# Nanobody design review: a Sel1 repeat protein

The target was a Sel1 repeat family protein from Spirochaetaceae.

Target sequence: MVDNNKKKTIFNIIPEEGFIKIPKTGSVVVSSGDRVVLVRKANELMNKKDYNGAKRIYLAIEYSAGLIRLGDYYENNGNTLEALKMYKAAKAQAKLENISKKMADVLRVWLKS

Starting nanobody: QVQLQESGGGLVQAGGSLRLSCAASGSISNFFAMGWYRQAPGKLRELVAAIILQEILYYADSVKGRFTISRDNAKNTVYLQMNSLKAEDTAVYYCNALRLTATGSYNYWGQGTQVTVSS

Backbone model:
Amino acid sequence: MVDNNKKKTIFNIIPEEGFIKIPKTGSVVVSSGDRVVLVRKANELMNKKDYNGAKRIYLAIEYSAGLIRLGDYYENNGNTLEALKMYKAAKAQAKLENISKKMADVLRVWLKS
Amino acid sequence: QVQLQESGGGLVQAGGSLRLSCAASGSISNFFAMGWYRQAPGKLRELVAAIILQEILYYADSVKGRFTISRDNAKNTVYLQMNSLKAEDTAVYYCNALRLTATGSYNYWGQGTQVTVSS
């Protein structure tokens, strides 16, 4: 429900409002109501398999649960690099450690073959 | 299933160059690692060069500075440029790819291409 603020799409999160000076970078500051709408929209995109659209929203609002869900999708589909990127953006240390250990274990075996 | 096909091997004089190609039957962007092994008669197979996570390059000490691995994702092909070849580089060269998923790892090999370096 982005229309509460404006007639615009998810790109119209109001980044310059609130305490945080938006020119810095990274995430945007949104109201709790706007955050709920964006999370719901990104989850709908995930369900429709629009992973790039969901990724954009999850990164913008730093929604860790969504980023972890994307990381799991990429890992299950063998896209190890994208999985790493999602887990890093989510600050999912346990996921990063687990995938890193798996990569090391596989490389150790691979180099001896 | 994924198939790997090597090409570019042959006979070359010492000091010469060859470029090996490895064409994959599917997208190479999903491989955790791709690379080249070689095996000379009476020797153990050794990893020569690899691309890991599409960005990390590995080279065996014996080929550093002489060999270059590269990829072309649009052609689903990995290359090994071999310069300043030596008799010791004579071997069958195998393309290898490793796919890593949440549930397991999968290892794919080509049939190999002969490289012979004459004195």

Numbering is sequential along each chain, not by an antibody scheme. The site was largely helical, with the target's hydrophobic Leu81, Leu84, Met103, Val106, Leu107 and Trp110 beside a polar stretch from Glu75 to Thr80. All structures and binding effects were computed, and none was tested experimentally. Each step mutated the reference, meaning the best binder so far.

## Step 1: alanine 50 to phenylalanine, glutamate 55 to glutamine

In the binder's CDR2, Ala50 lay against target Trp110, while Glu55 had no steady partner. Predicted binding moved upward, and the pair entered the reference. Phe50 kept that contact, Gln55 grazed target Leu81, and binder Tyr58 reached target Ile13. Either the added ring or the removed charge could have been responsible.

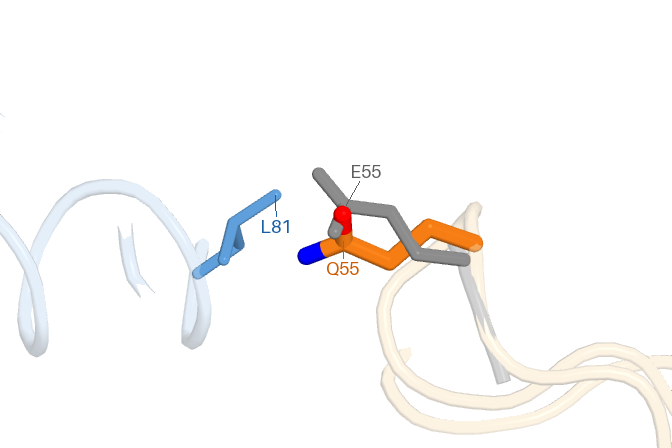
Glutamate 55 to glutamine beside target Leu81, with the old side chain gray, the new one orange and the target blue. The close-ups each come from a single predicted structure, whose polar contacts are dashed; a bond that most other predictions lack is treated as absent in the text.

## Step 2: phenylalanine 50 to tyrosine, isoleucine 56 to tyrosine

These CDR2 residues touched target Trp110 and Pro15, respectively. The mutations were predicted to destabilize the complex greatly. No reliable pose emerged; the tyrosines may have been too large or polar for these nonpolar partners.

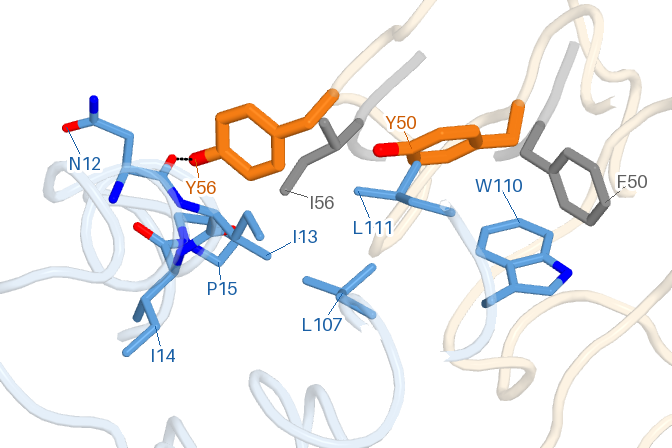
Tyrosine substitutions at 50 and 56 near target Ile13, Pro15, Leu107 and Trp110.

## Step 3: asparagine 96 to leucine, serine 105 to threonine

In CDR3, Asn96 grazed target Trp110 and Ser105 rested against target Val106. The variant was expected to bind far worse. It could not be placed reliably, so contacts offered no explanation.

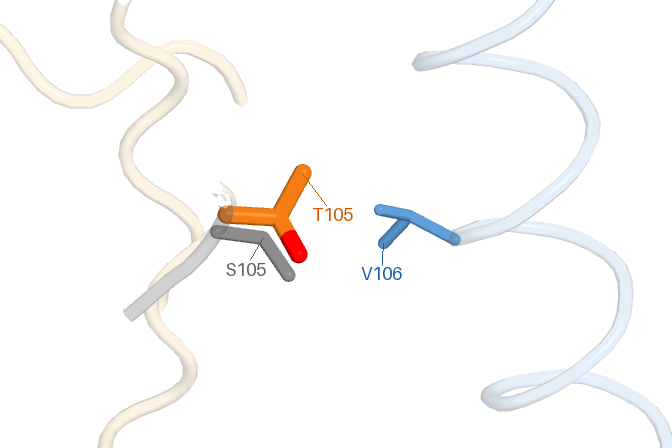
Serine 105 to threonine beside target Val106.

## Step 4: serine 29 to phenylalanine, glutamine 55 to glycine

Ser29 in CDR1 had no steady partner, and binder Gln55 brushed target Leu81. Predicted binding turned sharply downward. The pose was uncertain, though glycine may have loosened CDR2.

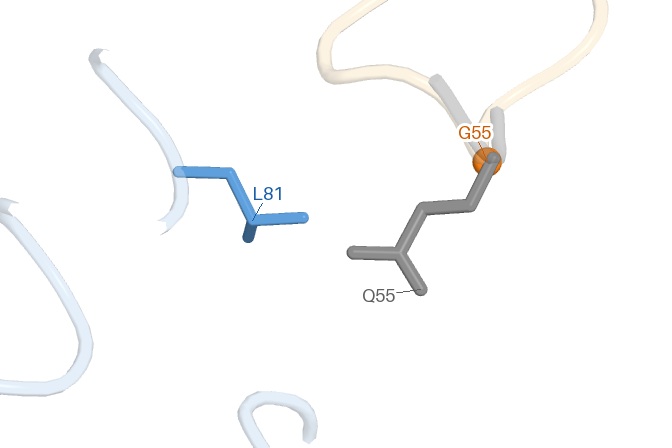
Glutamine 55 to glycine beside target Leu81.

## Step 5: leucine 53 to threonine, glutamine 55 to valine, alanine 102 to tyrosine

Leu53 in CDR2 nestled among target Pro15, Thr80, Leu81, Leu84 and Met103, and binder Gln55 brushed that same Leu81. Ala102 in CDR3 touched target Glu75 and Asn76, its backbone hydrogen-bonding to target Lys102. The modeled complex was strongly destabilized and had no dependable pose. Shrinking the well-surrounded Leu53 was one plausible cause.

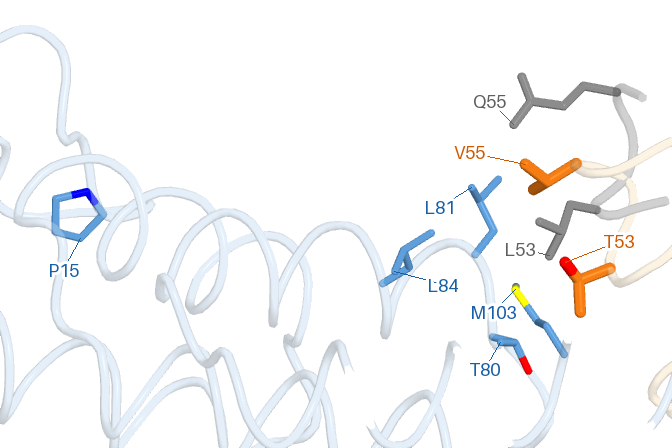
Leucine 53 to threonine and glutamine 55 to valine near target Leu81, Leu84 and Met103.

## Step 6: serine 29 to asparagine

Binder Ser29 made no lasting contact. The variant was predicted to bind about as well, and the reference stayed. Asn29 also found no partner, which probably explained the tolerance.

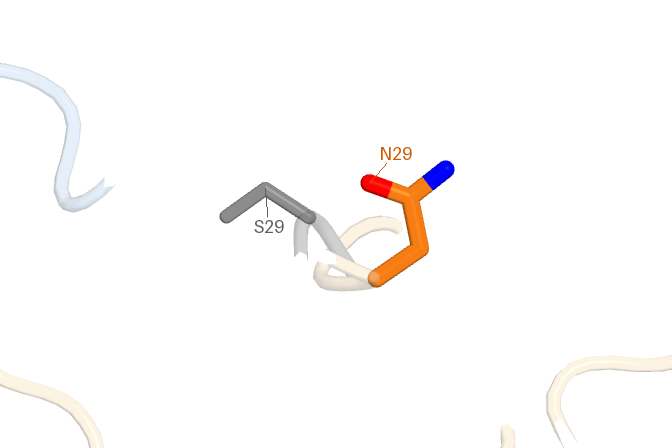
Serine 29 to asparagine, with no target residue close enough to draw.

## Step 7: leucine 100 to glutamine

Leu100 in CDR3 leaned on target Met103 and made a backbone hydrogen bond to target Thr80. Computed binding fell steeply. No pose was trustworthy, but a polar amide probably suited the methionine surface poorly.

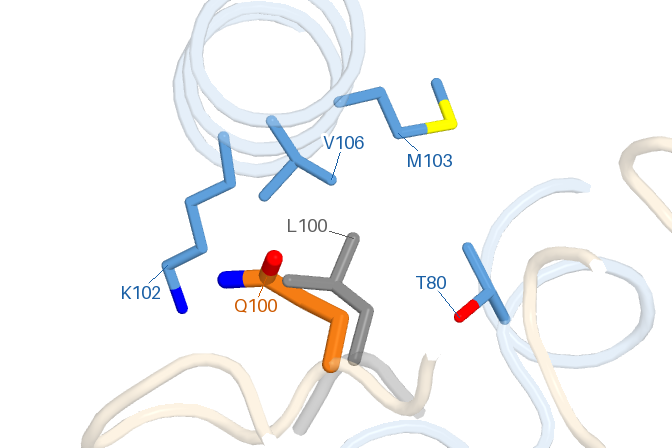
Leucine 100 to glutamine near target Thr80, Lys102 and Met103.

## Step 8: serine 29 to asparagine, phenylalanine 32 to leucine, leucine 98 to isoleucine

In CDR1, Ser29 was unengaged, while Phe32 covered target Thr80, Met103, Val106 and Leu107. Leu98 in CDR3 touched target Val106. The mutations were predicted to stabilize the complex, and all three were carried forward.

Asn29 skimmed target Gly78 and Asn79, Leu32 kept the hydrophobic partners, and Ile98 met target Trp110. Binder Leu100 lost its backbone hydrogen bond. Since Asn29 alone had been neutral, the gain probably came from Leu32, Ile98 or both fitting the target helix better.

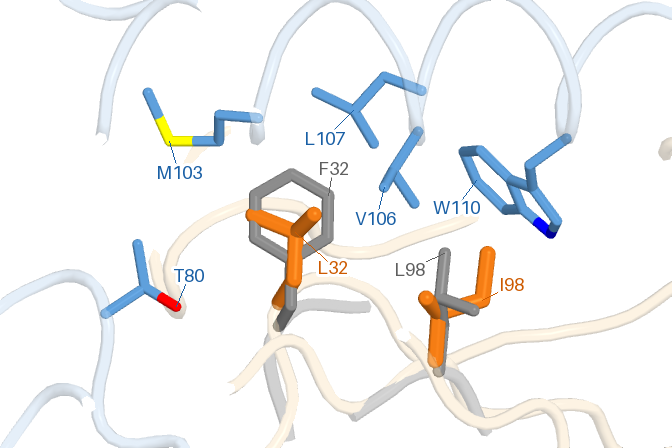
Phenylalanine 32 to leucine and leucine 98 to isoleucine near target Met103, Val106, Leu107 and Trp110.

## Step 9: isoleucine 56 to methionine, arginine 99 to glycine

Binder Ile56 touched target Ile14 and Pro15, and Arg99 in CDR3 hydrogen-bonded to the backbone of target Asn77. The variant was expected to bind much worse. Its placement was unresolved; glycine may have left CDR3 too flexible.

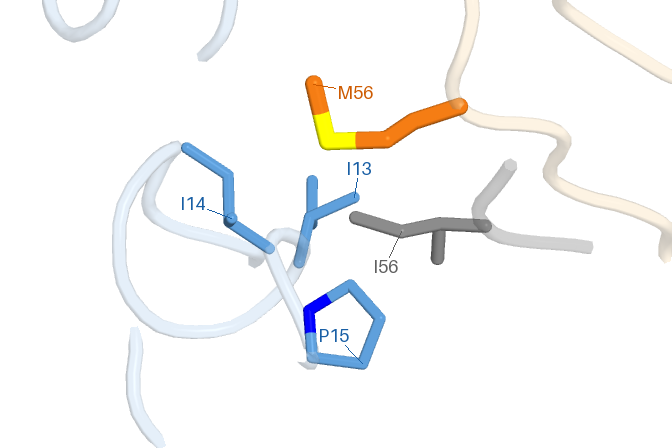
Isoleucine 56 to methionine near target Ile13, Ile14 and Pro15.

## Step 10: glutamine 55 to phenylalanine, arginine 99 to valine

Binder Gln55 grazed target Phe19 and Leu81, while Arg99 bonded to target Asn77. Predicted binding dropped sharply, with no credible pose. Losing arginine was again a possible cause, although it was never tested alone.

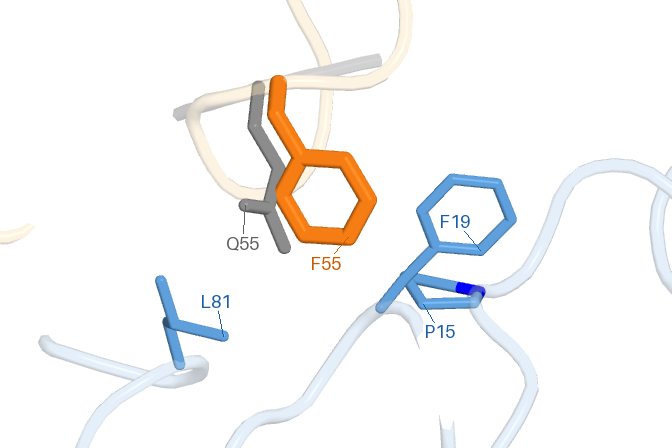
Glutamine 55 to phenylalanine near target Pro15, Phe19 and Leu81.

## Step 11: phenylalanine 50 to leucine, isoleucine 52 to tyrosine

Both CDR2 residues touched target Trp110, and Ile52 also met target Leu107. The pair strongly destabilized the modeled complex. Leu50 stayed on the tryptophan, but Tyr52 left it, contacting target Ile13, Met103 and Leu107 and hydrogen-bonding to the Met103 backbone. The pose shifted, and binder Leu32, Leu53 and Ile56 lost contacts. Tyrosine's bulk may have displaced the binder, outweighing the new interactions.

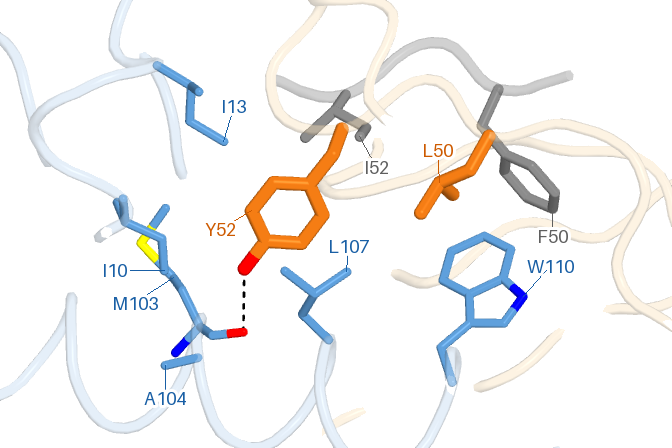
Phenylalanine 50 to leucine and isoleucine 52 to tyrosine near target Ile13, Met103, Leu107 and Trp110.

## Step 12: asparagine 30 to serine, glutamine 54 to aspartate

Asn30 in CDR1 skimmed target Asn77 through Asn79. Gln54 in CDR2 hydrogen-bonded to target Asn79 and lay against target Leu81. The variant was predicted to bind far worse. Ser30 only brushed Asn79, while Asp54 lost the bond and merely grazed Leu81. The shorter side chains probably lacked reach.

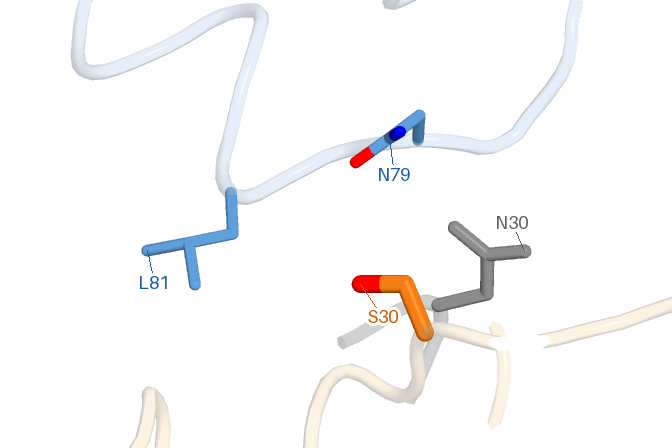
Asparagine 30 to serine with target Asn79 and Leu81.

## Step 13: leucine 53 to phenylalanine

Binder Leu53 sat among target Thr80, Leu81, Leu84 and Met103. Computed binding went steeply downward. Phe53 kept those partners, and some contacts formed elsewhere, but binder Leu47 and Ile52 lost target Trp110, and Leu32 lost target Val106. The ring probably crowded the pocket and disturbed neighboring packing.

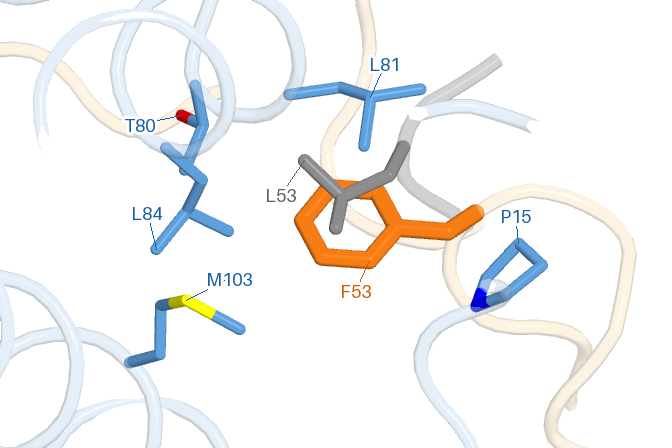
Leucine 53 to phenylalanine among target Thr80, Leu81, Leu84 and Met103.

## Step 14: phenylalanine 50 to tyrosine, leucine 53 to proline

Binder Phe50 met target Trp110, and Leu53 filled the pocket just described. The mutations were predicted to destabilize the complex severely. No convincing pose remained; proline may have underfilled the pocket or distorted CDR2.

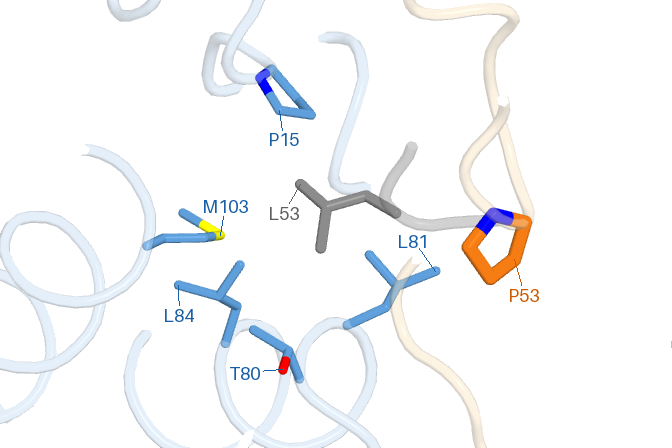
Leucine 53 to proline among target Thr80, Leu81, Leu84 and Met103.

## Step 15: phenylalanine 50 to alanine

Binder Phe50 had rested against target Trp110 since step 1. The reversion was predicted to bind better and became the reference. Ala50 still touched the tryptophan, while binder Asn30 settled against target Asn77 and Arg99 lost its bond there. A small side chain probably left the tryptophan more room. This hinted that Gln55 drove the gain in step 1, although the background had since changed.

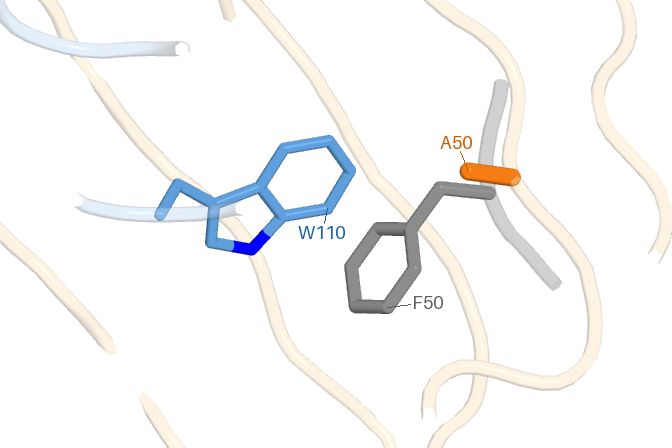
Phenylalanine 50 to alanine beside target Trp110.

## Step 16: tyrosine 58 to asparagine, isoleucine 98 to phenylalanine, leucine 100 to serine

Binder Tyr58 touched target Ile13, Ile98 met target Val106 and Trp110, and Leu100 met target Lys102 and Met103. Predicted binding declined sharply, and the pose was unresolved. A polar residue at 100 echoed step 7, but the other mutations could have contributed.

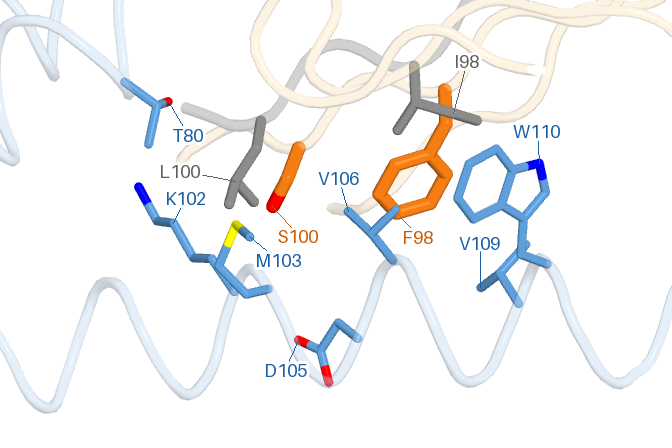
Isoleucine 98 to phenylalanine and leucine 100 to serine near target Lys102, Met103, Val106 and Trp110.

## Step 17: serine 105 to proline

Binder Ser105 lay against target Val106. The mutation greatly destabilized the modeled complex. No reliable contacts could be read, but proline's constrained backbone may have reshaped CDR3.

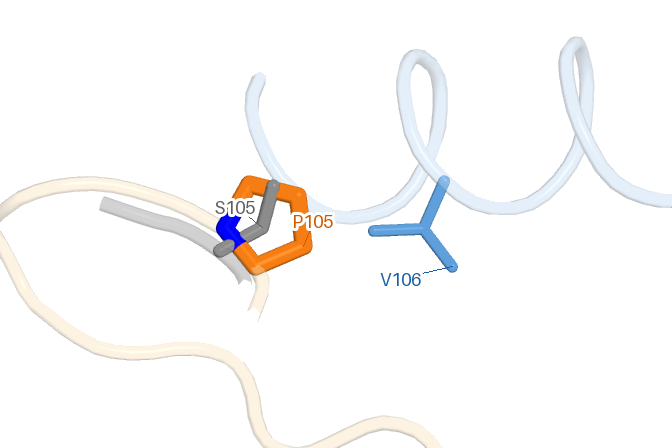
Serine 105 to proline beside target Val106.

## Step 18: leucine 32 to glutamate, tyrosine 58 to tryptophan

Binder Leu32 contacted target Thr80, Met103, Val106 and Leu107, and Tyr58 touched target Ile13. The variant was expected to bind far worse. Glu32 only grazed Val106, Trp58 had no steady partner, and the shifted pose broke the hydrogen bond from framework Tyr37 to the backbone of target Trp110. A charge on this hydrophobic patch was a likely cause.

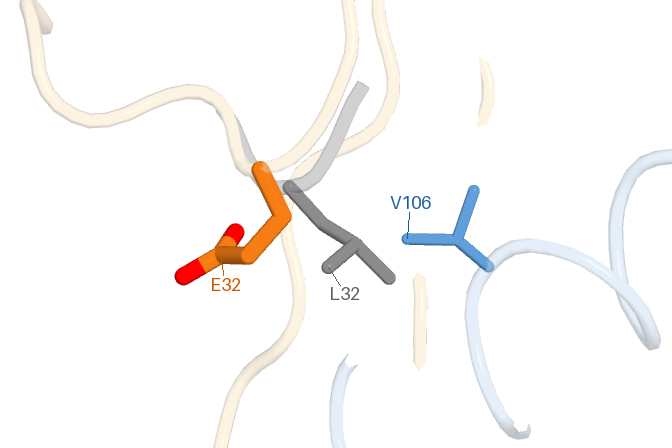
Leucine 32 to glutamate beside target Val106.

## Step 19: asparagine 30 to arginine, isoleucine 56 to leucine

Binder Asn30 rested on target Asn77 and Gly78, while Ile56 skimmed target Ile13 and Pro15. Predicted binding moved far downward. Arg30 only brushed the polar stretch, and binder Gln54 lost its bond to target Asn79. Leu56 met target Ile13, Gln55 met target Phe19, and Arg99 regained its bond. Arginine's length may have unsettled the polar edge more than these contacts repaid.

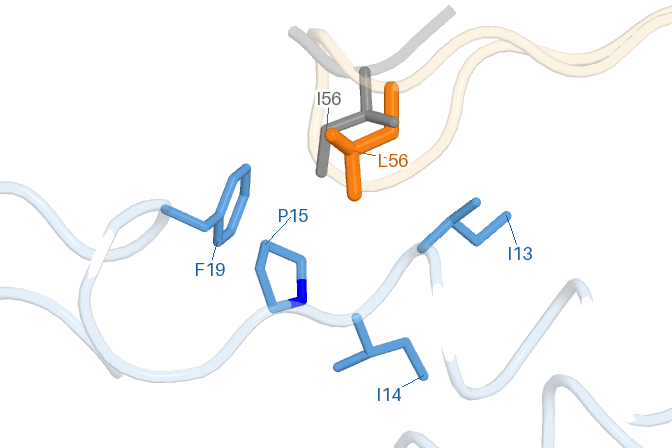
Isoleucine 56 to leucine near target Ile13, Pro15 and Phe19.

## The final design

The best design came from step 15. It carried serine 29 to asparagine, phenylalanine 32 to leucine, glutamate 55 to glutamine and leucine 98 to isoleucine. It was predicted to bind far better than the start, with moderate confidence in the modeled interface.

Final sequence: QVQLQESGGGLVQAGGSLRLSCAASGSINNFLAMGWYRQAPGKLRELVAAIILQQILYYADSVKGRFTISRDNAKNTVYLQMNSLKAEDTAVYYCNAIRLTATGSYNYWGQGTQVTVSS

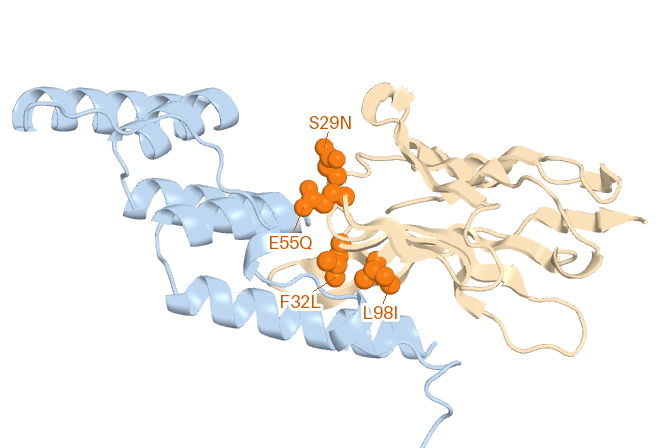
The final complex, with the target pale blue, the binder pale orange and side chains changed from the start as orange spheres.

## What the predictions favored

The predictions favored a close hydrophobic fit without added bulk. Binder Ala33, Tyr37, Leu47, Ala50, Ile52 and Ile98 surrounded target Trp110, with hydrogen bonds from Tyr37 and Asn96. Binder leucines at 32, 53 and 100 covered the surface around target Met103. At the edges, the binder's neutral amides Asn30 and Gln54 met the polar stretch, and Tyr58 met target Ile13.

Single mutations gave the clearest guidance, favoring alanine over phenylalanine at binder position 50, leucine over phenylalanine at 53, leucine over glutamine at 100, and serine over proline at 105. Combined mutations argued more tentatively against charge at 30, 32 or 54, a large ring at 52, and replacing binder Ile56 or Arg99.